Nanobody designs against LURP-one-related 8

The target is Protein LURP-one-related 8, from Magnoliopsida: MAARVHPNVATPSLGQPPAAAADDEPVTLTVWRKSLLFNCKGFTVFDARGNLVYRVDTYASDSRAEVVLMDAAGRPVLTVRRRKLIGLGSDQCLVYPGEDTRRMPPLCAVKRGGAKSMAHVVPCSGGAGAGGAKSGGGGYEVEGSYLRRCCTVYDERRRAVAEVRPKEAVGSDVFRLVVQPGMEVSLAMGVVLALDQMFGKPSLLRSWSFPSQS

Starting nanobody, numbered sequentially along the chain: EVQLQASGGGLVQAGGSLRLSCAASGRTSSIYAMAWFRQAPGKEREFVTAISVNGLRVSYTDSVKGRFTISRDNAKNTVYLEMNSLKPEDTAVYYCATTTTYGFGGYNAESNYDYWGQGTQVTVSS

The predicted pose of the binder on its target:
Amino acid sequence: MAARVHPNVATPSLGQPPAAAADDEPVTLTVWRKSLLFNCKGFTVFDARGNLVYRVDTYASDSRAEVVLMDAAGRPVLTVRRRKLIGLGSDQCLVYPGEDTRRMPPLCAVKRGGAKSMAHVVPCSGGAGAGGAKSGGGGYEVEGSYLRRCCTVYDERRRAVAEVRPKEAVGSDVFRLVVQPGMEVSLAMGVVLALDQMFGKPSLLRSWSFPSQS
Amino acid sequence: EVQLQASGGGLVQAGGSLRLSCAASGRTSSIYAMAWFRQAPGKEREFVTAISVNGLRVSYTDSVKGRFTISRDNAKNTVYLEMNSLKPEDTAVYYCATTTTYGFGGYNAESNYDYWGQGTQVTVSS
């Protein structure tokens, strides 16, 4: 396929974006939990061609359950902050655009599910108005087991829009995330980070997971 | 606030080519995706194509697949639309748009785009 040079443009371009999926095709990401690139504490996320597309660094002073998803250049994309409500017994993650969780409202809440699903993704825009999770349209349900790296995200019409799958032979710290054209890829990663905070190994709370048990 | 400036339109014969550009200025660091829409006289504005800033998604409406190509330059402040094999039905005002928020309605939903350029006229003669 040859590019065509416009008379008023000095350099032709086919305009092929790097790592872009074709329309109507899923995006497949390989997620490395506990990446050696970030001192064994963060995530690295690669596209199907092996390009780094997202990363999560470890916060140096983190007693908080807050995770910032960054692009390959280290720019914030989303922040996932866990809210465990004492007295109500609820546990959820709020997903914020960018890094500024004090000035920006959350995009959605990821809440523990009931008997049929492990989690619900509830949009916060256009909802009922109170902060936190909203029950407005456009949400998702997550079914399966994140711990086993086998879970599926369904939209309101029960279409599978994202899927976490194990990557055989490398254990549970490397897995795939497949995102269908109907779901935004960064949001799917935000959901994965929320699931990791809520359903990951007991060490999800970082240093808090290993009190001196005596 | 983001400001968008679209340019590159003009008059071209059927089968010809044009390259549109859309330059973004202002608070461009918060842009998540950029898109082209078009509006023919007497018709509703329709989605043409979009590209995510991280390059993971490119989407085209069916009528332009294989003929139009969207791209983003290295500075990430400008997107281009290469339009080849133009047809009279491509005649429209072409608008670039950006979103700074996540949209659950996908890239082709006009309501997900917060900032809009003035548009540039493309006329394809038969």

All structures and binding outcomes here are predictions, and none has been measured.

Design 1. Under p.Asn54Phe, the predicted interface becomes stronger. In CDR2, asparagine hydrogen-bonds to target Tyr54. Phenylalanine holds that partner through its backbone and adds packing on target Asp71 and Val77. The pose shifts, bonding binder Ser52 to target Glu184 and pairing the binder's Val58 backbone with target Ala21 and Asp23, so the gain may extend beyond the ring. This becomes the running best.

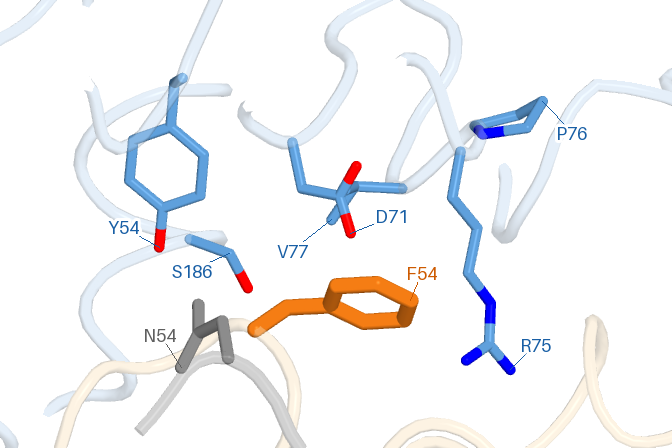
Binder p.Asn54Phe (old side chain gray, new orange) is shown with target residues in blue, including Tyr54, Asp71 and Val77. Each close-up shows one of several predicted models, with close polar atoms joined by dashes; the text follows the consensus of the predictions, so the two can differ.

Design 2. All told, the p.Ile31Gln + p.Ser52Asp + p.Ser59Gln variant is predicted to bind far more weakly, with no reliable pose. Binder Ile31 had no steady partner, Ser52 bonded to target Glu184, and Ser59 rested on target Asp23. Aspartate could repel Glu184, but the three swaps cannot be separated.

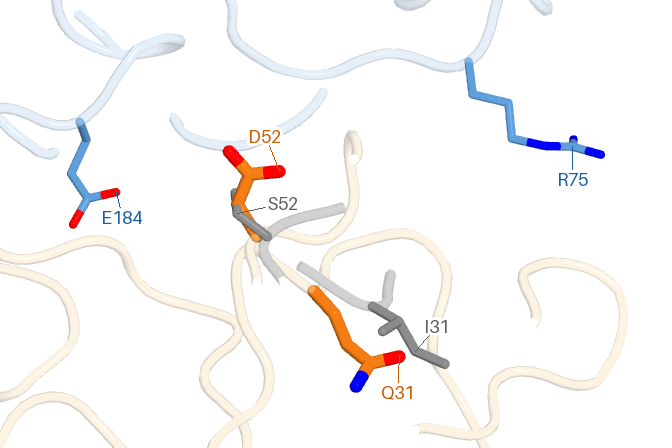
Swaps p.Ser52Asp and p.Ile31Gln are shown with target Arg75 and Glu184.

Design 3. The swap p.Val58Thr seems to diminish predicted affinity. Valine's backbone pairs with target Ala21 and Asp23, whereas threonine only grazes Ala20 and Asp23 in a shifted pose. The two side chains have similar shapes, so the added polarity may unsettle this stretch of CDR2.

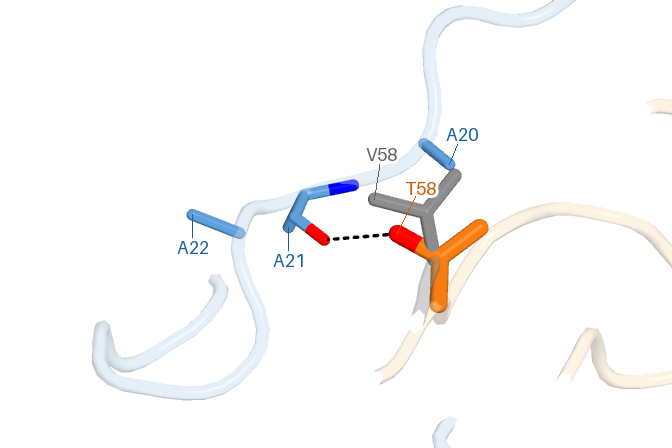
Swap p.Val58Thr is shown with target Ala20, Ala21 and Ala22.

Design 4. Modelled binding after p.Tyr107Leu is worse than that of the running best. Both CDR3 side chains merely brush target Glu184, so direct contacts do not explain it. The pose moves, costing the hydrogen bonds from binder Ser52 and Phe54, which suggests that tyrosine helps shape the loop.

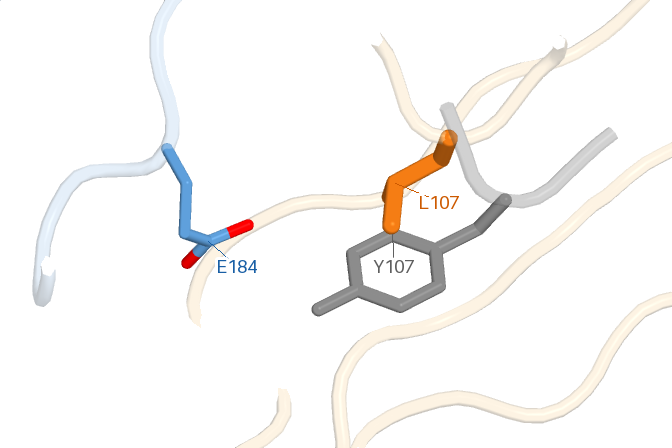
Swap p.Tyr107Leu is shown with target Glu184.

Design 5. Under p.Tyr102Phe, the predicted interface becomes weaker. This CDR3 tyrosine packs on target Leu78, Leu107 and Glu184 and hydrogen-bonds to Ser186 and the Leu187 backbone. Phenylalanine keeps much of the packing but makes neither bond, so the hydroxyl probably matters in this setting.

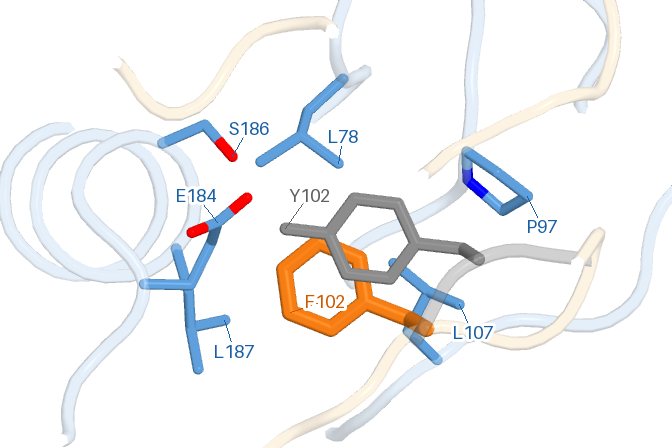
Swap p.Tyr102Phe is shown with target Leu78, Leu107, Glu184, Ser186 and Leu187.

Design 6. All told, the p.Tyr32Arg + p.Phe54Asp + p.Tyr102Val + p.Phe104Tyr variant is predicted to bind more strongly. In CDR1, Tyr32 bonded to the target's Gly98 backbone. Arginine instead forms a salt bridge with target Glu184, bonds to Ser186 and the Val77 backbone, and packs on Leu107. Binder Asp54 bonds to and packs on target Tyr54, and Val102 sits on target Leu107 and Leu187, which position 104 leaves for Gly136 and Tyr140. Arginine may take over the polar role of the old Tyr102, though no single swap can be credited. All four carry forward.

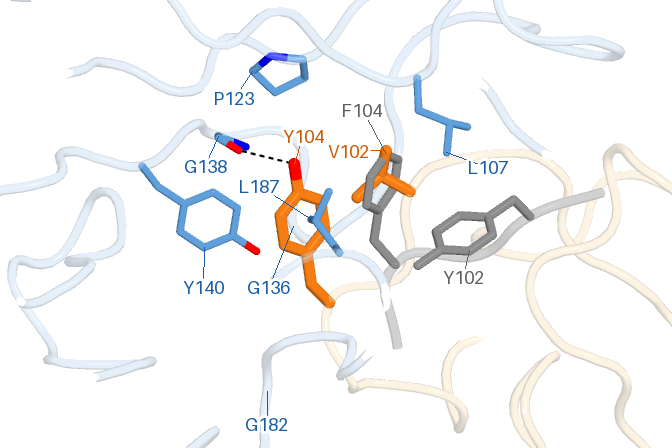
Swaps p.Phe104Tyr and p.Tyr102Val are shown with target Leu107, Gly136, Tyr140 and Leu187.

Design 7. The swap p.Ser29Pro seems to leave predicted affinity intact. In CDR1, proline packs on target Pro97 and Met104, which serine only skims, but binder Arg32 loses its bond to target Val77. The effects may cancel, and serine stays.

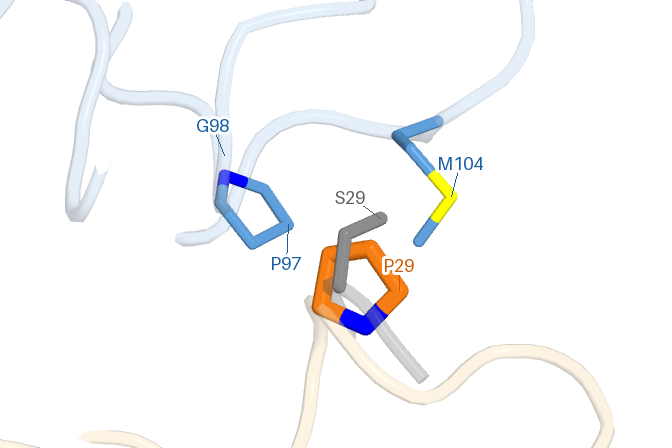
Swap p.Ser29Pro is shown with target Pro97, Gly98 and Met104.

Design 8. Modelled binding after p.Arg57Ser + p.Thr100Lys + p.Tyr104Glu is far worse than that of the running best, and no dependable pose emerges. Binder Thr100 made little contact, and Tyr104 lay on target Gly136 and Tyr140. Arg57, in CDR2, bonded to the backbone of target Glu25, Val179, Gln180 and Met183. Serine is too short to span these, making it a likely but unproven cause.

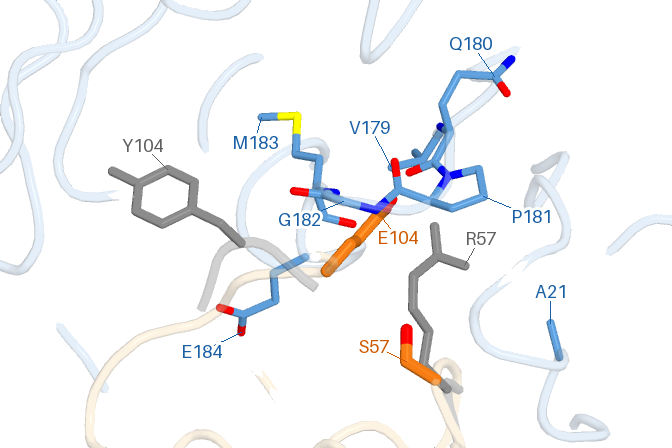
Swaps p.Tyr104Glu and p.Arg57Ser are laid onto the earlier pose beside target Val179, Gln180, Gly182 and Met183.

Design 9. Under p.Val102His + p.Tyr104Ser + p.Ser111Tyr + p.Asn112Ser, the predicted interface becomes much weaker. Histidine bonds to target Glu184 and keeps Leu107 but gives up Leu187, while Ser104 loses the tyrosine's packing. Binder positions 111 and 112 lose their faint contact around target Lys134. The pose shifts and binder Arg32 sheds contacts, so the loss may be spread across several sites.

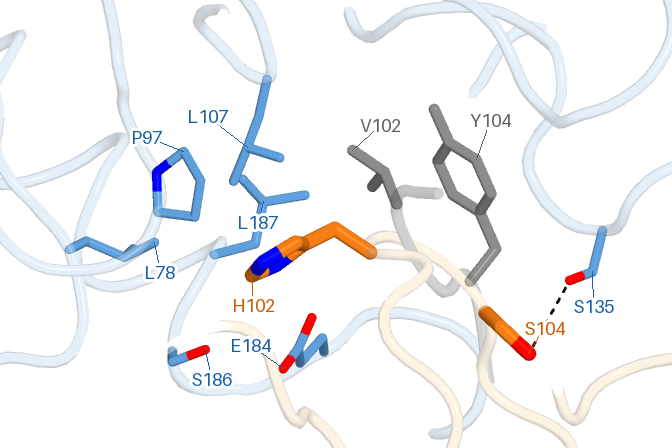
Swaps p.Val102His and p.Tyr104Ser are shown with target Leu107, Ser135, Glu184 and Leu187.

Design 10. All told, the p.Val58Ile + p.Tyr113Glu + p.Tyr115Thr variant is predicted to bind far more weakly and finds no convincing pose. Binder Val58 supplied backbone pairing, while the CDR3 tyrosines hardly reached target Lys134 and Gly129. They may support the loop itself, but the contacts leave the cause open.

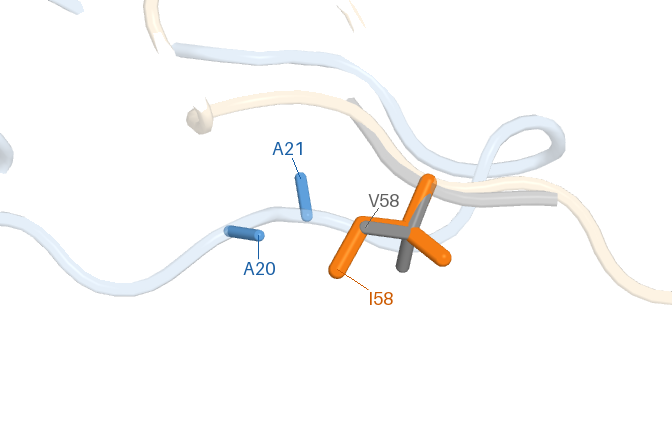
Swap p.Val58Ile is laid onto the earlier pose beside target Ala20 and Ala21.

Design 11. The combination p.Arg32Thr + p.Arg57Leu + p.Gly103Asp seems to diminish predicted affinity sharply, leaving the pose unresolved. It removes both the salt bridge to target Glu184 and binder Arg57's bonds to the target backbone. It also puts an acid where glycine lay close to Glu184. Any of these could be costly.

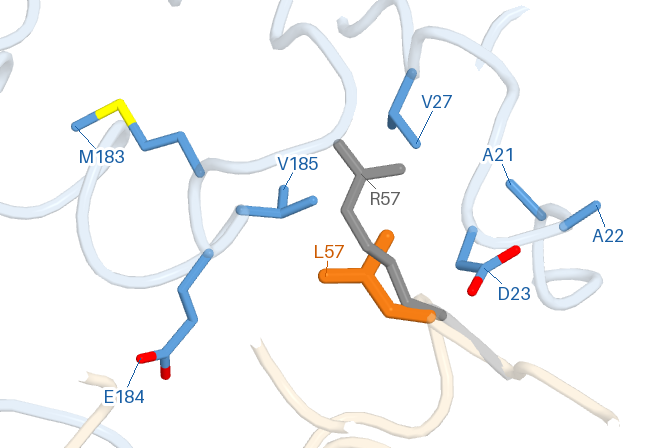
Swap p.Arg57Leu is laid onto the earlier pose beside target Asp23, Val27, Met183 and Val185.

Design 12. Modelled binding after p.Val58Ile + p.Val102Tyr + p.Ala109Ser is worse than that of the running best. Isoleucine keeps target Ala20 but loses the backbone pairing. Tyrosine packs on target Cys108, Pro123 and Leu187 without regaining its earlier hydrogen bonds, and binder Arg32 loses target Val77 and Leu107. Binder position 109 has no steady partner either way, so the first two swaps are likelier causes.

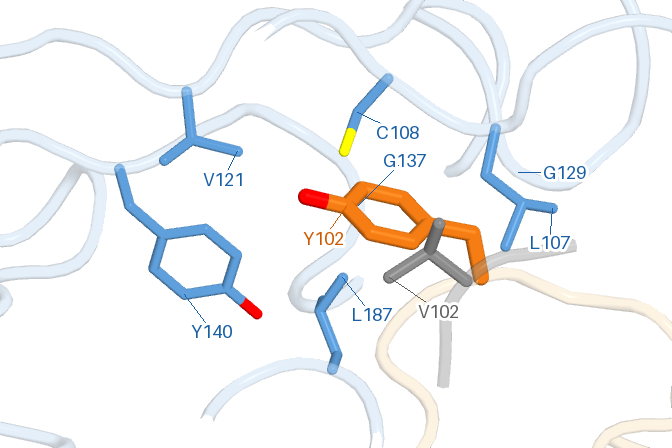
Swap p.Val102Tyr is shown with target Leu107, Cys108 and Leu187.

Design 13. Under p.Arg57Ile, the predicted interface becomes far weaker, with no trustworthy pose. This swap isolates the arginine. Isoleucine might replace its packing on target Val185, but its side chain cannot donate hydrogen bonds to backbone carbonyls, and that network is probably the anchor.

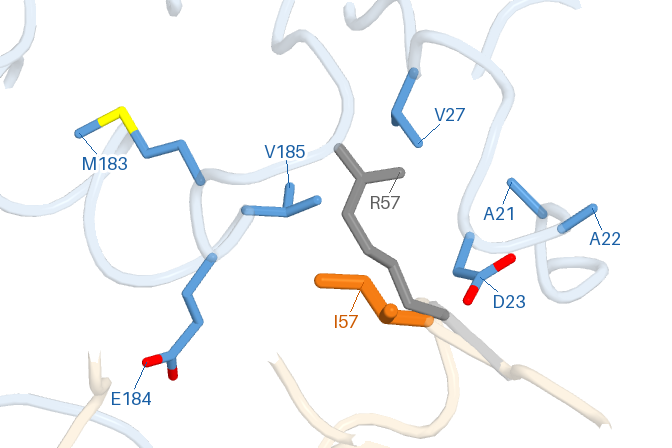
Swap p.Arg57Ile is laid onto the earlier pose beside target Val27, Met183 and Val185.

Design 14. All told, the p.Gly103Ile variant is predicted to bind more strongly. Glycine scarcely meets target Glu184, whereas isoleucine packs on it and adds a hydrogen bond through its own backbone. Neighbouring binder Tyr104 gains target Gly137, though Val58 loses its bond to target Ala21. The branched residue may steady CDR3 as well as add surface, and it carries forward.

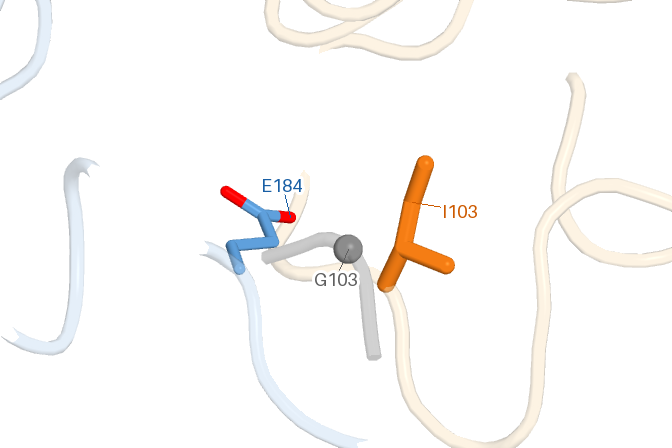
Swap p.Gly103Ile is shown with target Glu184.

Design 15. The swap p.Leu56Phe seems to diminish predicted affinity. In CDR2, leucine packs on target Val53, Tyr54 and Val185. Phenylalanine adds Val27, Leu29 and a backbone bond to Ala21, but binder Asp54 leaves target Tyr54, bonding to Ser186 close to the like charge of Glu184. Binder Arg57 also loses target Val185. The larger ring apparently gains contacts at its neighbours' expense.

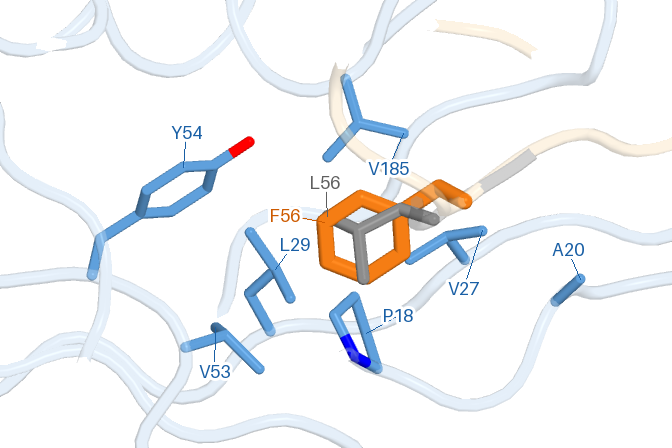
Swap p.Leu56Phe is shown with target Val27, Leu29, Val53, Tyr54 and Val185.

Design 16. Modelled binding after p.Arg27Gly + p.Thr100Phe + p.Val102Leu is better than that of the running best. In CDR1, glycine gives up packing on target Met104 but removes a positive charge near target Arg103. Binder Phe100 now covers Met104, and Leu102 keeps target Leu107 and Leu187. Binder Ser30 gains a bond to the target's Pro97 backbone, and Val58 regains target Ala21. Reduced repulsion and nonpolar packing may both contribute, and all three swaps carry forward.

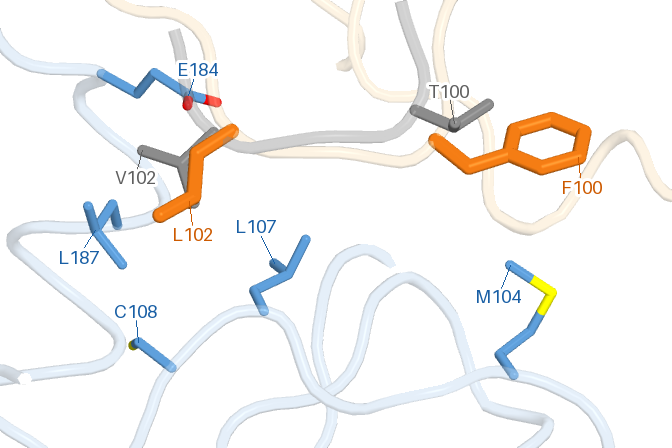
Swaps p.Val102Leu and p.Thr100Phe are shown with target Met104, Leu107 and Leu187.

Design 17. Under p.Ser59Trp, the predicted interface becomes much weaker. This CDR2 serine hydrogen-bonds to and packs on target Asp23, which tryptophan only grazes. Binder Val58 also loses both backbone bonds, suggesting that the bulky ring pushes the paired segments apart.

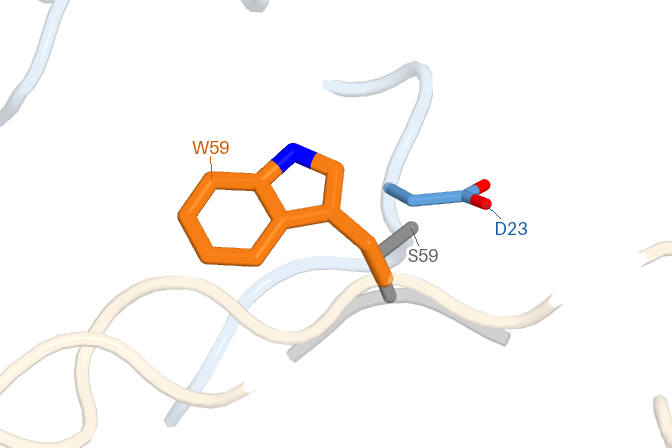
Swap p.Ser59Trp is shown with target Asp23.

Design 18. All told, the p.Tyr104Gln variant is predicted to bind about as well as the running best. Glutamine gives up most of the packing on target Gly136 and Gly137, while binder Arg32 gains target Pro97 and framework Arg72 forms a salt bridge with target Asp71. Either the ring contributes little or these gains offset its loss. Tyrosine stays.

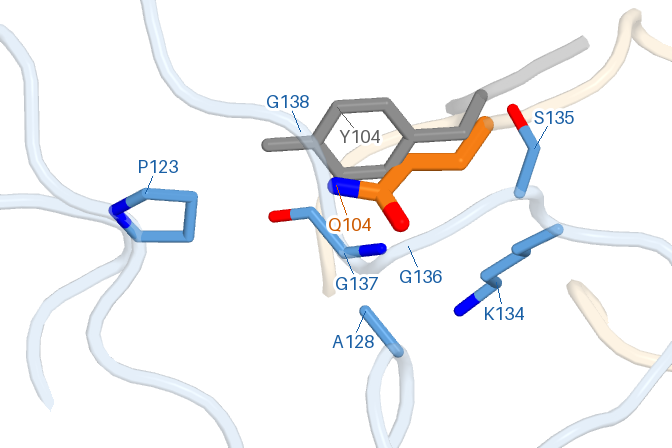
Swap p.Tyr104Gln is shown with target Lys134, Gly136 and Gly137.

Design 16 is the best overall, with a confidently modelled interface and far better predicted binding than the start: EVQLQASGGGLVQAGGSLRLSCAASGGTSSIRAMAWFRQAPGKEREFVTAISVDGLRVSYTDSVKGRFTISRDNAKNTVYLEMNSLKPEDTAVYYCATTFTLIYGGYNAESNYDYWGQGTQVTVSS

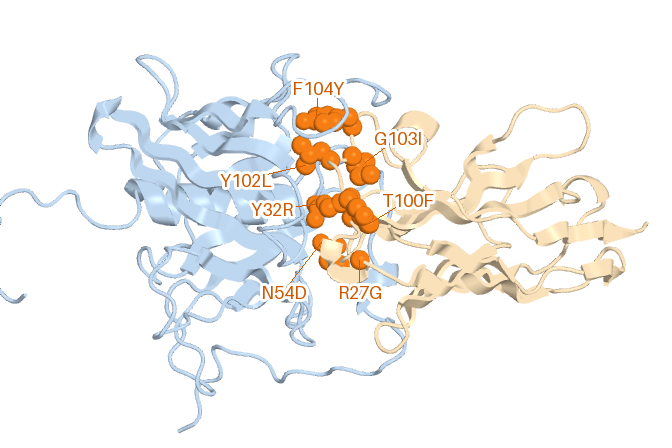
The final complex shows the target in pale blue, the binder in pale orange and side chains that differ from the start as orange spheres.

The predictions favor a CDR2 anchored by Arg57, whose long side chain donates hydrogen bonds to the backbone of target Glu25, Val179 and Gln180. Beside it, they favor a moderately sized Leu56 on target Val53, Tyr54 and Val185, with Asp54 bonded to target Tyr54. Binder Val58 and a small, polar Ser59 preserve the pairing along target Ala21 to Asp23.

Around target Glu184 and Ser186, they favor the positive charge of binder Arg32 and the packing of Ile103. With that arginine present, an aliphatic residue at binder position 102 suits target Leu107 and Leu187, and Phe100 covers target Met104. Of these four, only Ile103 is shown to help on its own. Binder positions 29 and 104 tolerate proline and glutamine, respectively.

The predictions argue against replacing binder Arg57, placing large rings at 56 or 59, putting threonine at 58, or trading Tyr107 for leucine. Acids near target Glu184 and positive charge near target Arg103 also look unfavorable, although the swaps that introduce or remove those charges come only in combinations.